Client: What surface does this minibinder cover? The target is an Actinomycetes zinc finger CGNR domain-containing protein.

Target sequence: MDFIRYAESAAALLNADMPDVDALLDHLSRREWLHPTVVEDDVDALQGFQSALRPVFEASDRGDVGAVVSTINALLIEHPVTPMISDHDPDDLHMHVANRAASVSELLISESLMGLANLVCDLGATRLGICQAVKCDHVFVDTSPNQSRRYCSERCSSRANVAAYRARQKAAAS

Starting binder, our first reference: GDDDVDEEEVDALAEEMMKEFEKYAEKYGEGEIDVDDFVYYQLLLLKKEGVSERKLERVRKRFYKYLKAWRKRRRAQQ

In silico complex, binder last:
Amino acid sequence: MDFIRYAESAAALLNADMPDVDALLDHLSRREWLHPTVVEDDVDALQGFQSALRPVFEASDRGDVGAVVSTINALLIEHPVTPMISDHDPDDLHMHVANRAASVSELLISESLMGLANLVCDLGATRLGICQAVKCDHVFVDTSPNQSRRYCSERCSSRANVAAYRARQKAAAS
Amino acid sequence: GDDDVDEEEVDALAEEMMKEFEKYAEKYGEGEIDVDDFVYYQLLLLKKEGVSERKLERVRKRFYKYLKAWRKRRRAQQ
């Protein structure tokens, strides 16, 4: 099931600094076959999508299920996803999002919305979070069994663990 | 008919696509590449260069044939 991967890609997209085409190409560094198709309009569309998508993670982080669902549905209405069954290998049938308009931004938006909509339906609407590290506003997807994820990255988790250790040492010394 | 797509050109285009795919498979690992995504955007570039829709469909089919053969050879070499 690839919806978790798509949902994680949505979080990565939201966390990416996207001021220009070079930044978008860097975001796509593992999908180099998309690079020749990228245009300036993709950057503008993705910046708009980043702004529209962030409230979904904020609503999920505060436990507002209704806002998560209504916001995702509004985005799905604005950006219809067209999932297709791949048929080139009869031994490996799977779903993919082939965007008929062919823009890179529409592809990334479709992947993001397909992933998030499926994640919410399968795992619930409270799995999208805001990093709890000091001075970090990145988002994340929590696929842990106990919904125990608090940080967007291992770096942020490590910084918090070091700070907590130092705080315990300071408290013990008093 | 007699004005059918030039099959040598179809072969050349599909071979070029296969070389690009092999480059990315070596770099990232084959399983990291969404093949349908790769094919779609490669064909879009050819369309922008003026390749007809009829020829694009022939190239698409030829590429998947080459991909299947390539995967079979890799499994035999395990």
């Amino acid at each position: 099931m690839d919806f978790i991967r798509y949902a994680e890609s949505a979080a990565a997209l939201l966390n990416a600094d996207m001021p220009d085409v070079d930044a978008l190409l860097d975001h796509l560094s593992r999908r180099e076959w998309l690079h020749p198709t990228v245009v300036e309009d993709d950057v503008d569309a993705l910046q708009g999508f980043q702004s529209a998508l962030r409230p979904v993670f904020e609503a999920s982080d505060r436990g507002d299920v209704g806002a998560v669902v209504s916001t995702i549905n509004a985005l799905l209405i604005e950006h219809p996803v067209t999932p297709m069954i791949s048929d080139h290998d009869p031994d490996d049938l799977h779903m993919h999002v082939a965007n008929r308009a062919a823009s890179v931004s529409e592809l990334l938006i479709s992947e993001s919305l397909m992933g998030l909509a499926n994640l919410v339906c399968d795992l619930g609407a409270t799995r999208l979070g805001i990093c709890q590290a000091v001075k970090c506003d990145h988002v994340f997807v929590d696929t842990s069994p106990n919904q125990s994820r608090r940080y967007c990255s291992e770096r942020c988790s490590s910084r918090a663990n070091v700070a907590a250790y130092r705080a315990r040492q300071k408290a013990a010394a008093s | 008919g007699d004005d059918d797509v030039d099959e040598e050109e179809v072969d050349a285009l599909a071979e070029e696509m296969m070389k690009e795919f092999e480059k990315y498979a070596e770099k990232y690992g084959e399983g990291e590449i969404d093949v349908d995504d790769f094919v779609y955007y490669q064909l879009l570039l050819l369309k922008k260069e003026g390749v007809s829709e009829r020829k694009l469909e022939r190239v698409r089919k030829r590429f998947y044939k080459y991909l299947k053969a390539w995967r079979k050879r890799r499994r035999a070499q395990q």

Consultant: It covers a largely nonpolar helical patch edged with charges, plus neighbouring loops and histidine-bearing strands. Every structure and outcome here is a prediction, with no measurement behind it.

Client: What do the binder edits D37L and Y40L do in helix 2?

Consultant: The mutant ranks worse. L37 lies against target W33, A98 and L107 but gives up aspartate's salt bridge to R31 and hydrogen bond to W33. L40 loses tyrosine's bonds to the target backbone. Added packing apparently cannot replace these polar links.

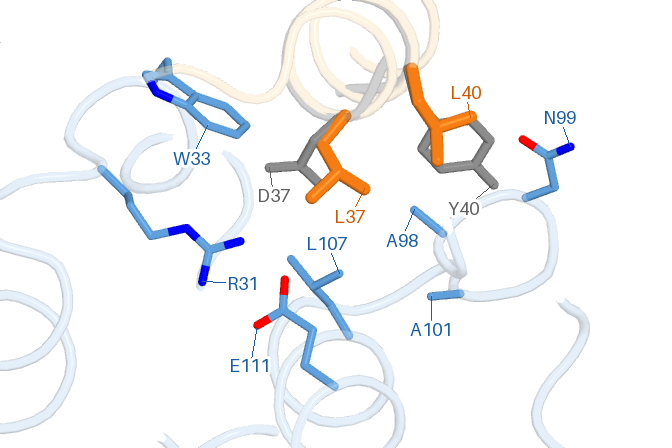
D37L and Y40L near target R31, W33 and N99, with old side chains gray, new ones orange and target residues blue. Dashes in these pictures mark polar contacts in a single prediction; some don't hold up in repeat predictions, and the text doesn't count them.

Client: And Y28M in helix 1 with L45A in helix 2?

Consultant: Predicted binding is weaker. In the reference, Y28 hydrogen-bonds to target E32 and the S29 backbone, while L45 touches target P36. Methionine lacks the hydroxyl and alanine the reach, which may matter, though the mutant's placement is uncertain.

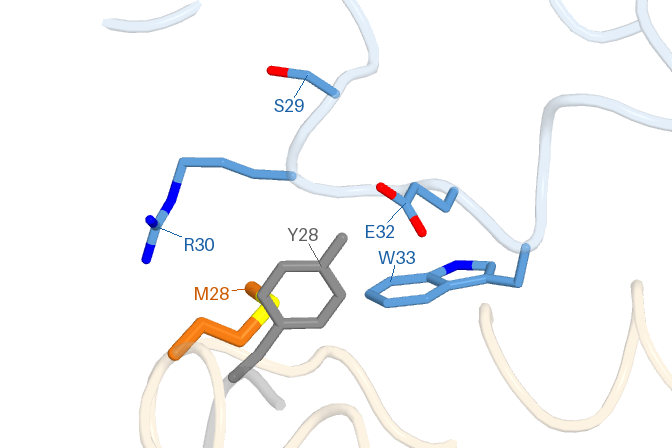
Y28M beside target S29, R30, E32 and W33.

Client: What about Y24L and K27S in helix 1?

Consultant: The pair is predicted to be harmful. It removes a ring resting on target E32 and W33, and a salt bridge to E32. Either loss could contribute, but the new contacts cannot be modelled reliably.

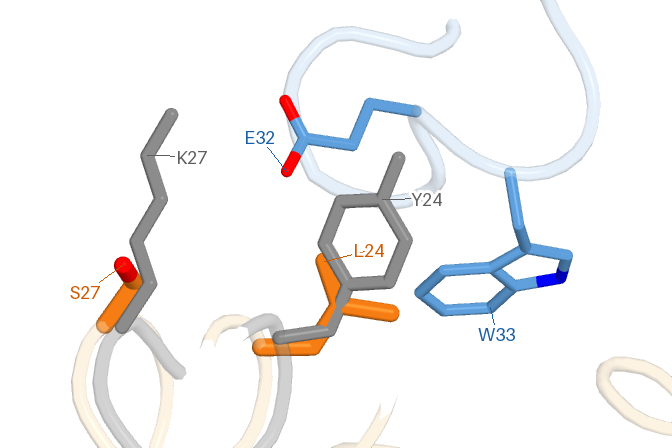
Y24L and K27S beside target E32 and W33.

Client: How do D37E and Y40Q fare?

Consultant: This mutant ranks better and becomes the reference. E37 keeps the links to target R31 and W33, and its extra methylene plausibly allows the new packing against W33, L34 and L107. Q40 bonds to the target backbone at A98 and A101, where tyrosine uses N99 and R100. Neither edit can claim the gain alone.

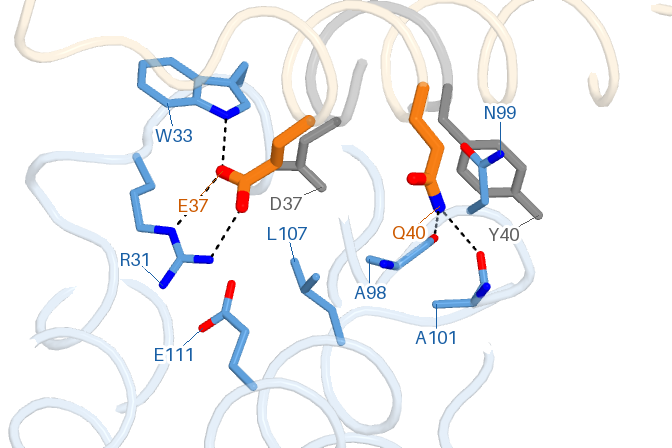
D37E and Y40Q among target R31, W33, A98, A101 and L107.

Client: What about Y41F and K48R, both in helix 2?

Consultant: They are predicted to strengthen binding, and both join the reference. F41 gives up a hydrogen bond to the target's S103 backbone but keeps L34, T37 and L107 and adds V104, a mostly nonpolar setting suited to a plain ring. Whereas K48 has no lasting partner, R48 bonds to the target backbone at T37 and A102, perhaps because its broad guanidinium group can span both.

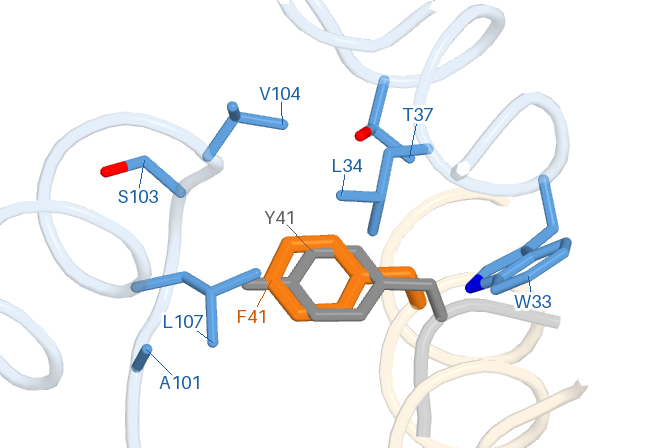
Y41F among target L34, T37, V104 and L107.

Client: And D34E, in the loop before helix 2, with E37K?

Consultant: That ranks far worse. In the reference, D34 hydrogen-bonds to target H96 and E37 pairs with target R31. Lysine may repel that arginine, although no dependable arrangement emerges and D34E could share the blame.

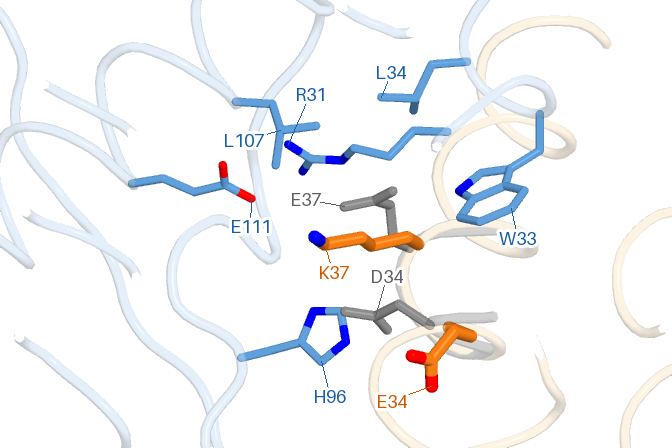
E37K and D34E laid onto the reference pose, near target R31, H96 and E111.

Client: What happens with Q40A plus Y64T in helix 3?

Consultant: The pair is predicted to be harmless, ranking about level, so the reference stays. A40 touches target A98 without glutamine's backbone bonds, and T64 only grazes target H88, where tyrosine packs. Those contacts seem dispensable here.

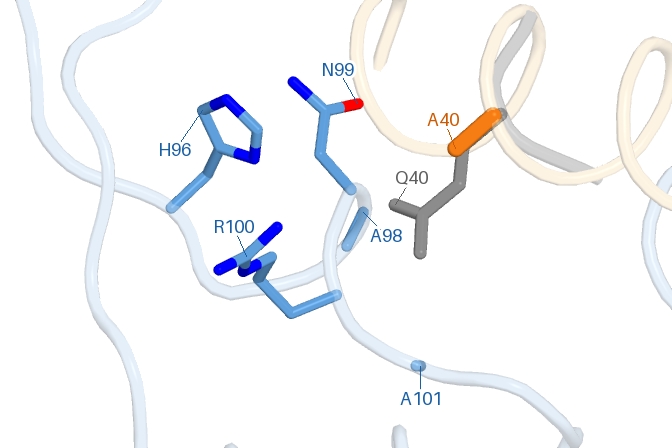
Q40A beside target A98, N99 and A101.

Client: How about D34T with R48I?

Consultant: The predicted effect is strongly negative. Isoleucine cannot reproduce arginine's hydrogen bonds to the target backbone, and threonine may disturb the bond to target H96. Both explanations are tentative, since the mutant cannot be placed with confidence.

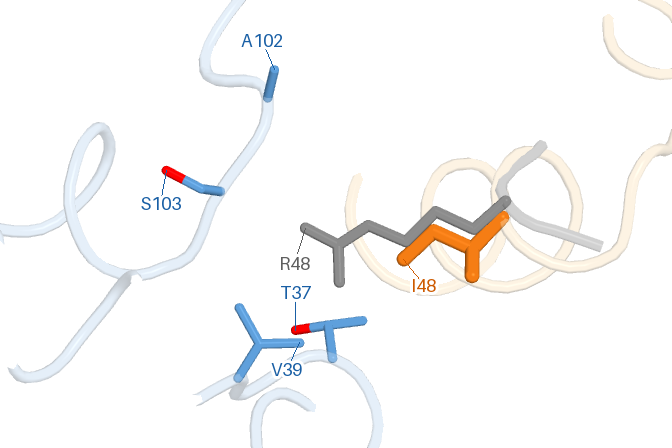
R48I laid onto the reference pose, near target T37 and A102.

Client: And K27S with D34L?

Consultant: These are predicted to weaken binding. S27 loses the salt bridge to target E32, while L34 trades the bond to target H96 for contact with W33. That nonpolar contact seems too little compensation.

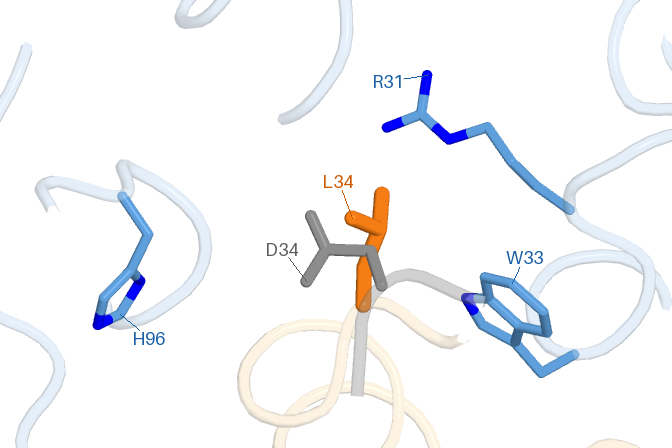
D34L near target R31, W33 and H96.

Client: What do E37W and Y64S do?

Consultant: Predicted binding is much weaker. W37 lies against target H96, V97, A98 and L107 and bonds to E111, abandoning R31 and W33. S64 scarcely reaches target H88. Since shortening binder position 64 is tolerated alongside Q40A, the bulky tryptophan is the likelier cause.

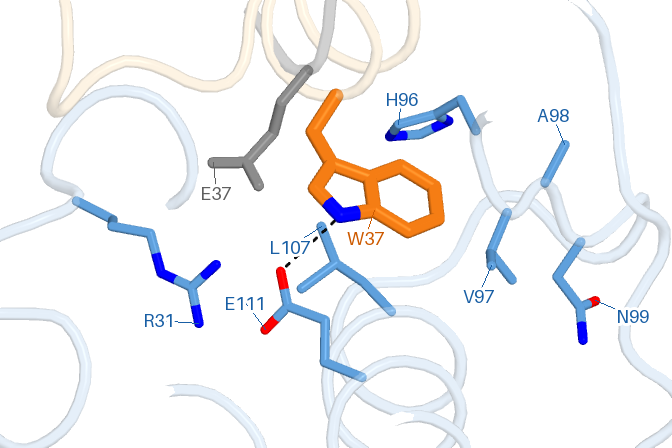
E37W among target R31, H96, A98 and E111.

Client: What about E37R with Q40L?

Consultant: This mutant ranks far worse. R37 forms a salt bridge with target E111 but brings positive charge close to R31. L40 swaps backbone bonds for contact with target R100. Pairing with the target's R31 appears to matter more than relieving repulsion from its E111.

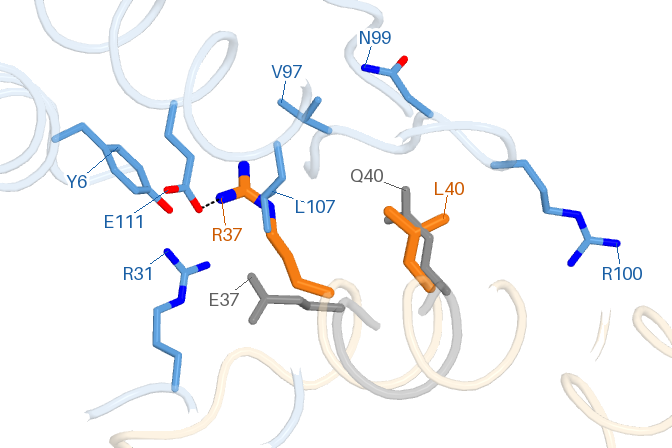
E37R and Q40L near target R31, R100 and E111.

Client: And E37S with L45F?

Consultant: The predicted effect is negative. Serine keeps the hydrogen bond to target W33 but lacks glutamate's salt bridge and packing. F45 touches target P36 while losing T37. Binder D34 now pairs with target R31, but also sits near the target's acidic E111, which may limit the compensation.

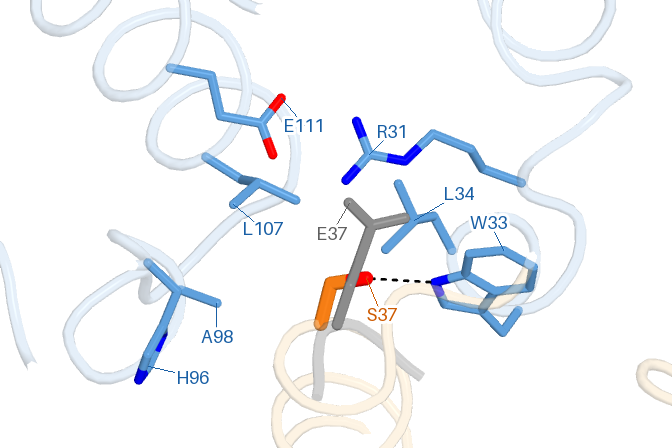
E37S near target R31, W33, L34 and L107.

Client: How do F38Y and Q40D fare in helix 2?

Consultant: They are predicted to be helpful, and the reference takes both. Y38 rests on target W33 just as phenylalanine does. D40 replaces glutamine's bonds with ones to target H96 and the R100 backbone, and binder E57 gains a salt bridge to R100, though binder D36 loses its bonds to target H88 and H94. An acid may suit the neighbourhood of that arginine, but the two edits' effects cannot be separated.

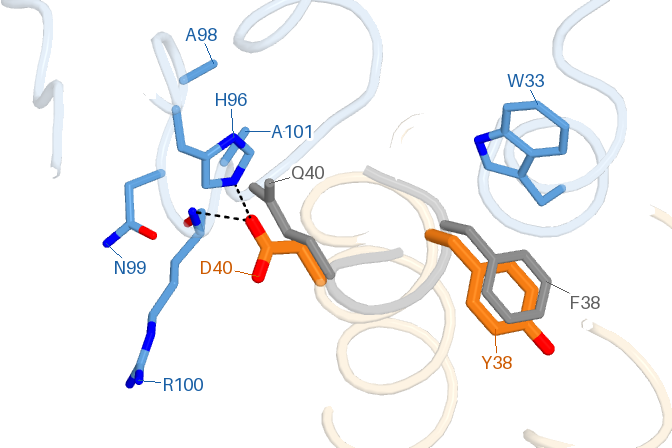
Q40D and F38Y with target W33, H96 and R100.

Client: What about K27H with E37K?

Consultant: That is predicted to be very harmful. Both edits replace salt-bridging residues, the partners of target E32 and R31. The mutant's geometry is unresolved, but the result matches the other mutants carrying a positive charge at binder position 37.

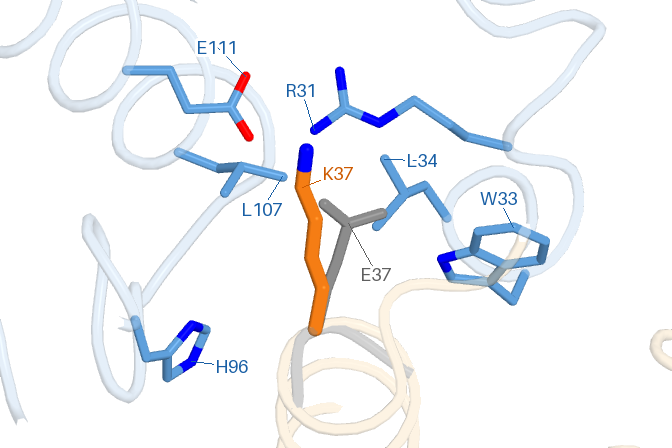
E37K laid onto the reference pose, near target R31, W33 and E111.

Client: And D36N in helix 2 with R60D in helix 3?

Consultant: The mutant ranks worse. N36 stays against target H96 but bonds to H94 instead of S86. R60D removes both a like-charge encounter and packing with target R100. Binder D40 also loses its two hydrogen bonds, so the cost may be partly indirect.

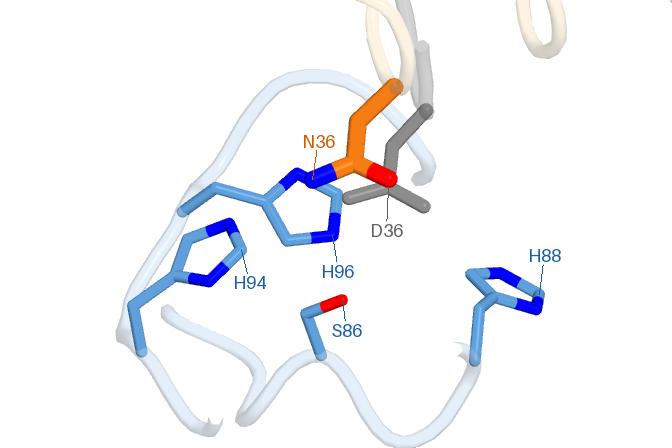
D36N among target S86, H88, H94 and H96.

Client: What do the loop edit I33V and F41Y do?

Consultant: They are predicted to weaken binding greatly. V33 still touches target W33. Y41 gains bonds to the target backbone at A102 and S103 but loses A101 and V104, while binder D40 and L44 lose contact with target R100 and A102, respectively. Accommodating the hydroxyl may shift the neighbouring contacts, which fits the earlier gain involving Y41F, though neither mutant isolates it.

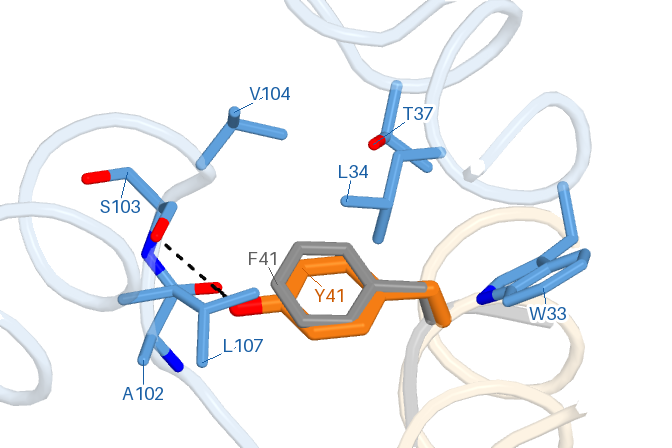
F41Y among target L34, A102, S103 and V104.

Client: Which design is best overall?

Consultant: The one carrying D37E, F38Y, Y40D, Y41F and K48R relative to the start. It ranks far better than the starting binder, and its interface is predicted with confidence.

Its sequence: GDDDVDEEEVDALAEEMMKEFEKYAEKYGEGEIDVDEYVDFQLLLLKREGVSERKLERVRKRFYKYLKAWRKRRRAQQ

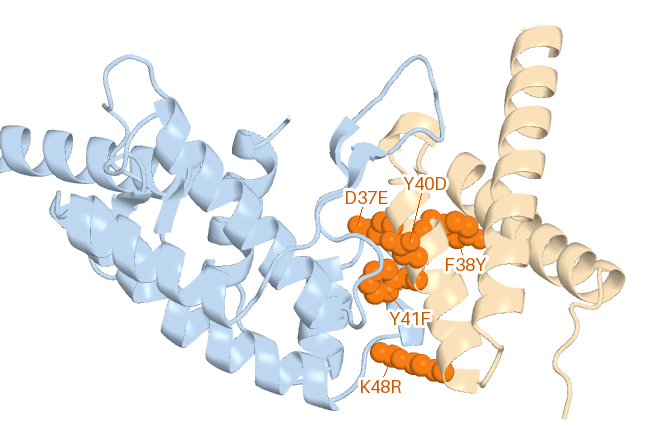
The whole final complex, with the target pale blue, the binder pale orange and side chains differing from the start as orange spheres.

Client: So what does this target want from a binder?

Consultant: The predictions favor an interface centred on binder helix 2, though paired edits make each position's role an inference. Position 37 suits glutamate, which pairs with target R31, bonds to W33 and is long enough to pack. Position 41 suits phenylalanine against target L34, V104 and L107, and position 48 suits arginine for bonding to the target backbone. Aspartates at 36 and 40 meet target S86, H96 and R100. Around these, the predictions favor aromatic rings at binder 24, 28 and 38 against target W33, and lysine at 27 opposite target E32.

They disfavor a positive, bulky or very short side chain at binder 37, tyrosine at 41, and trading the polar links at 34, 37 or 48 for nonpolar side chains.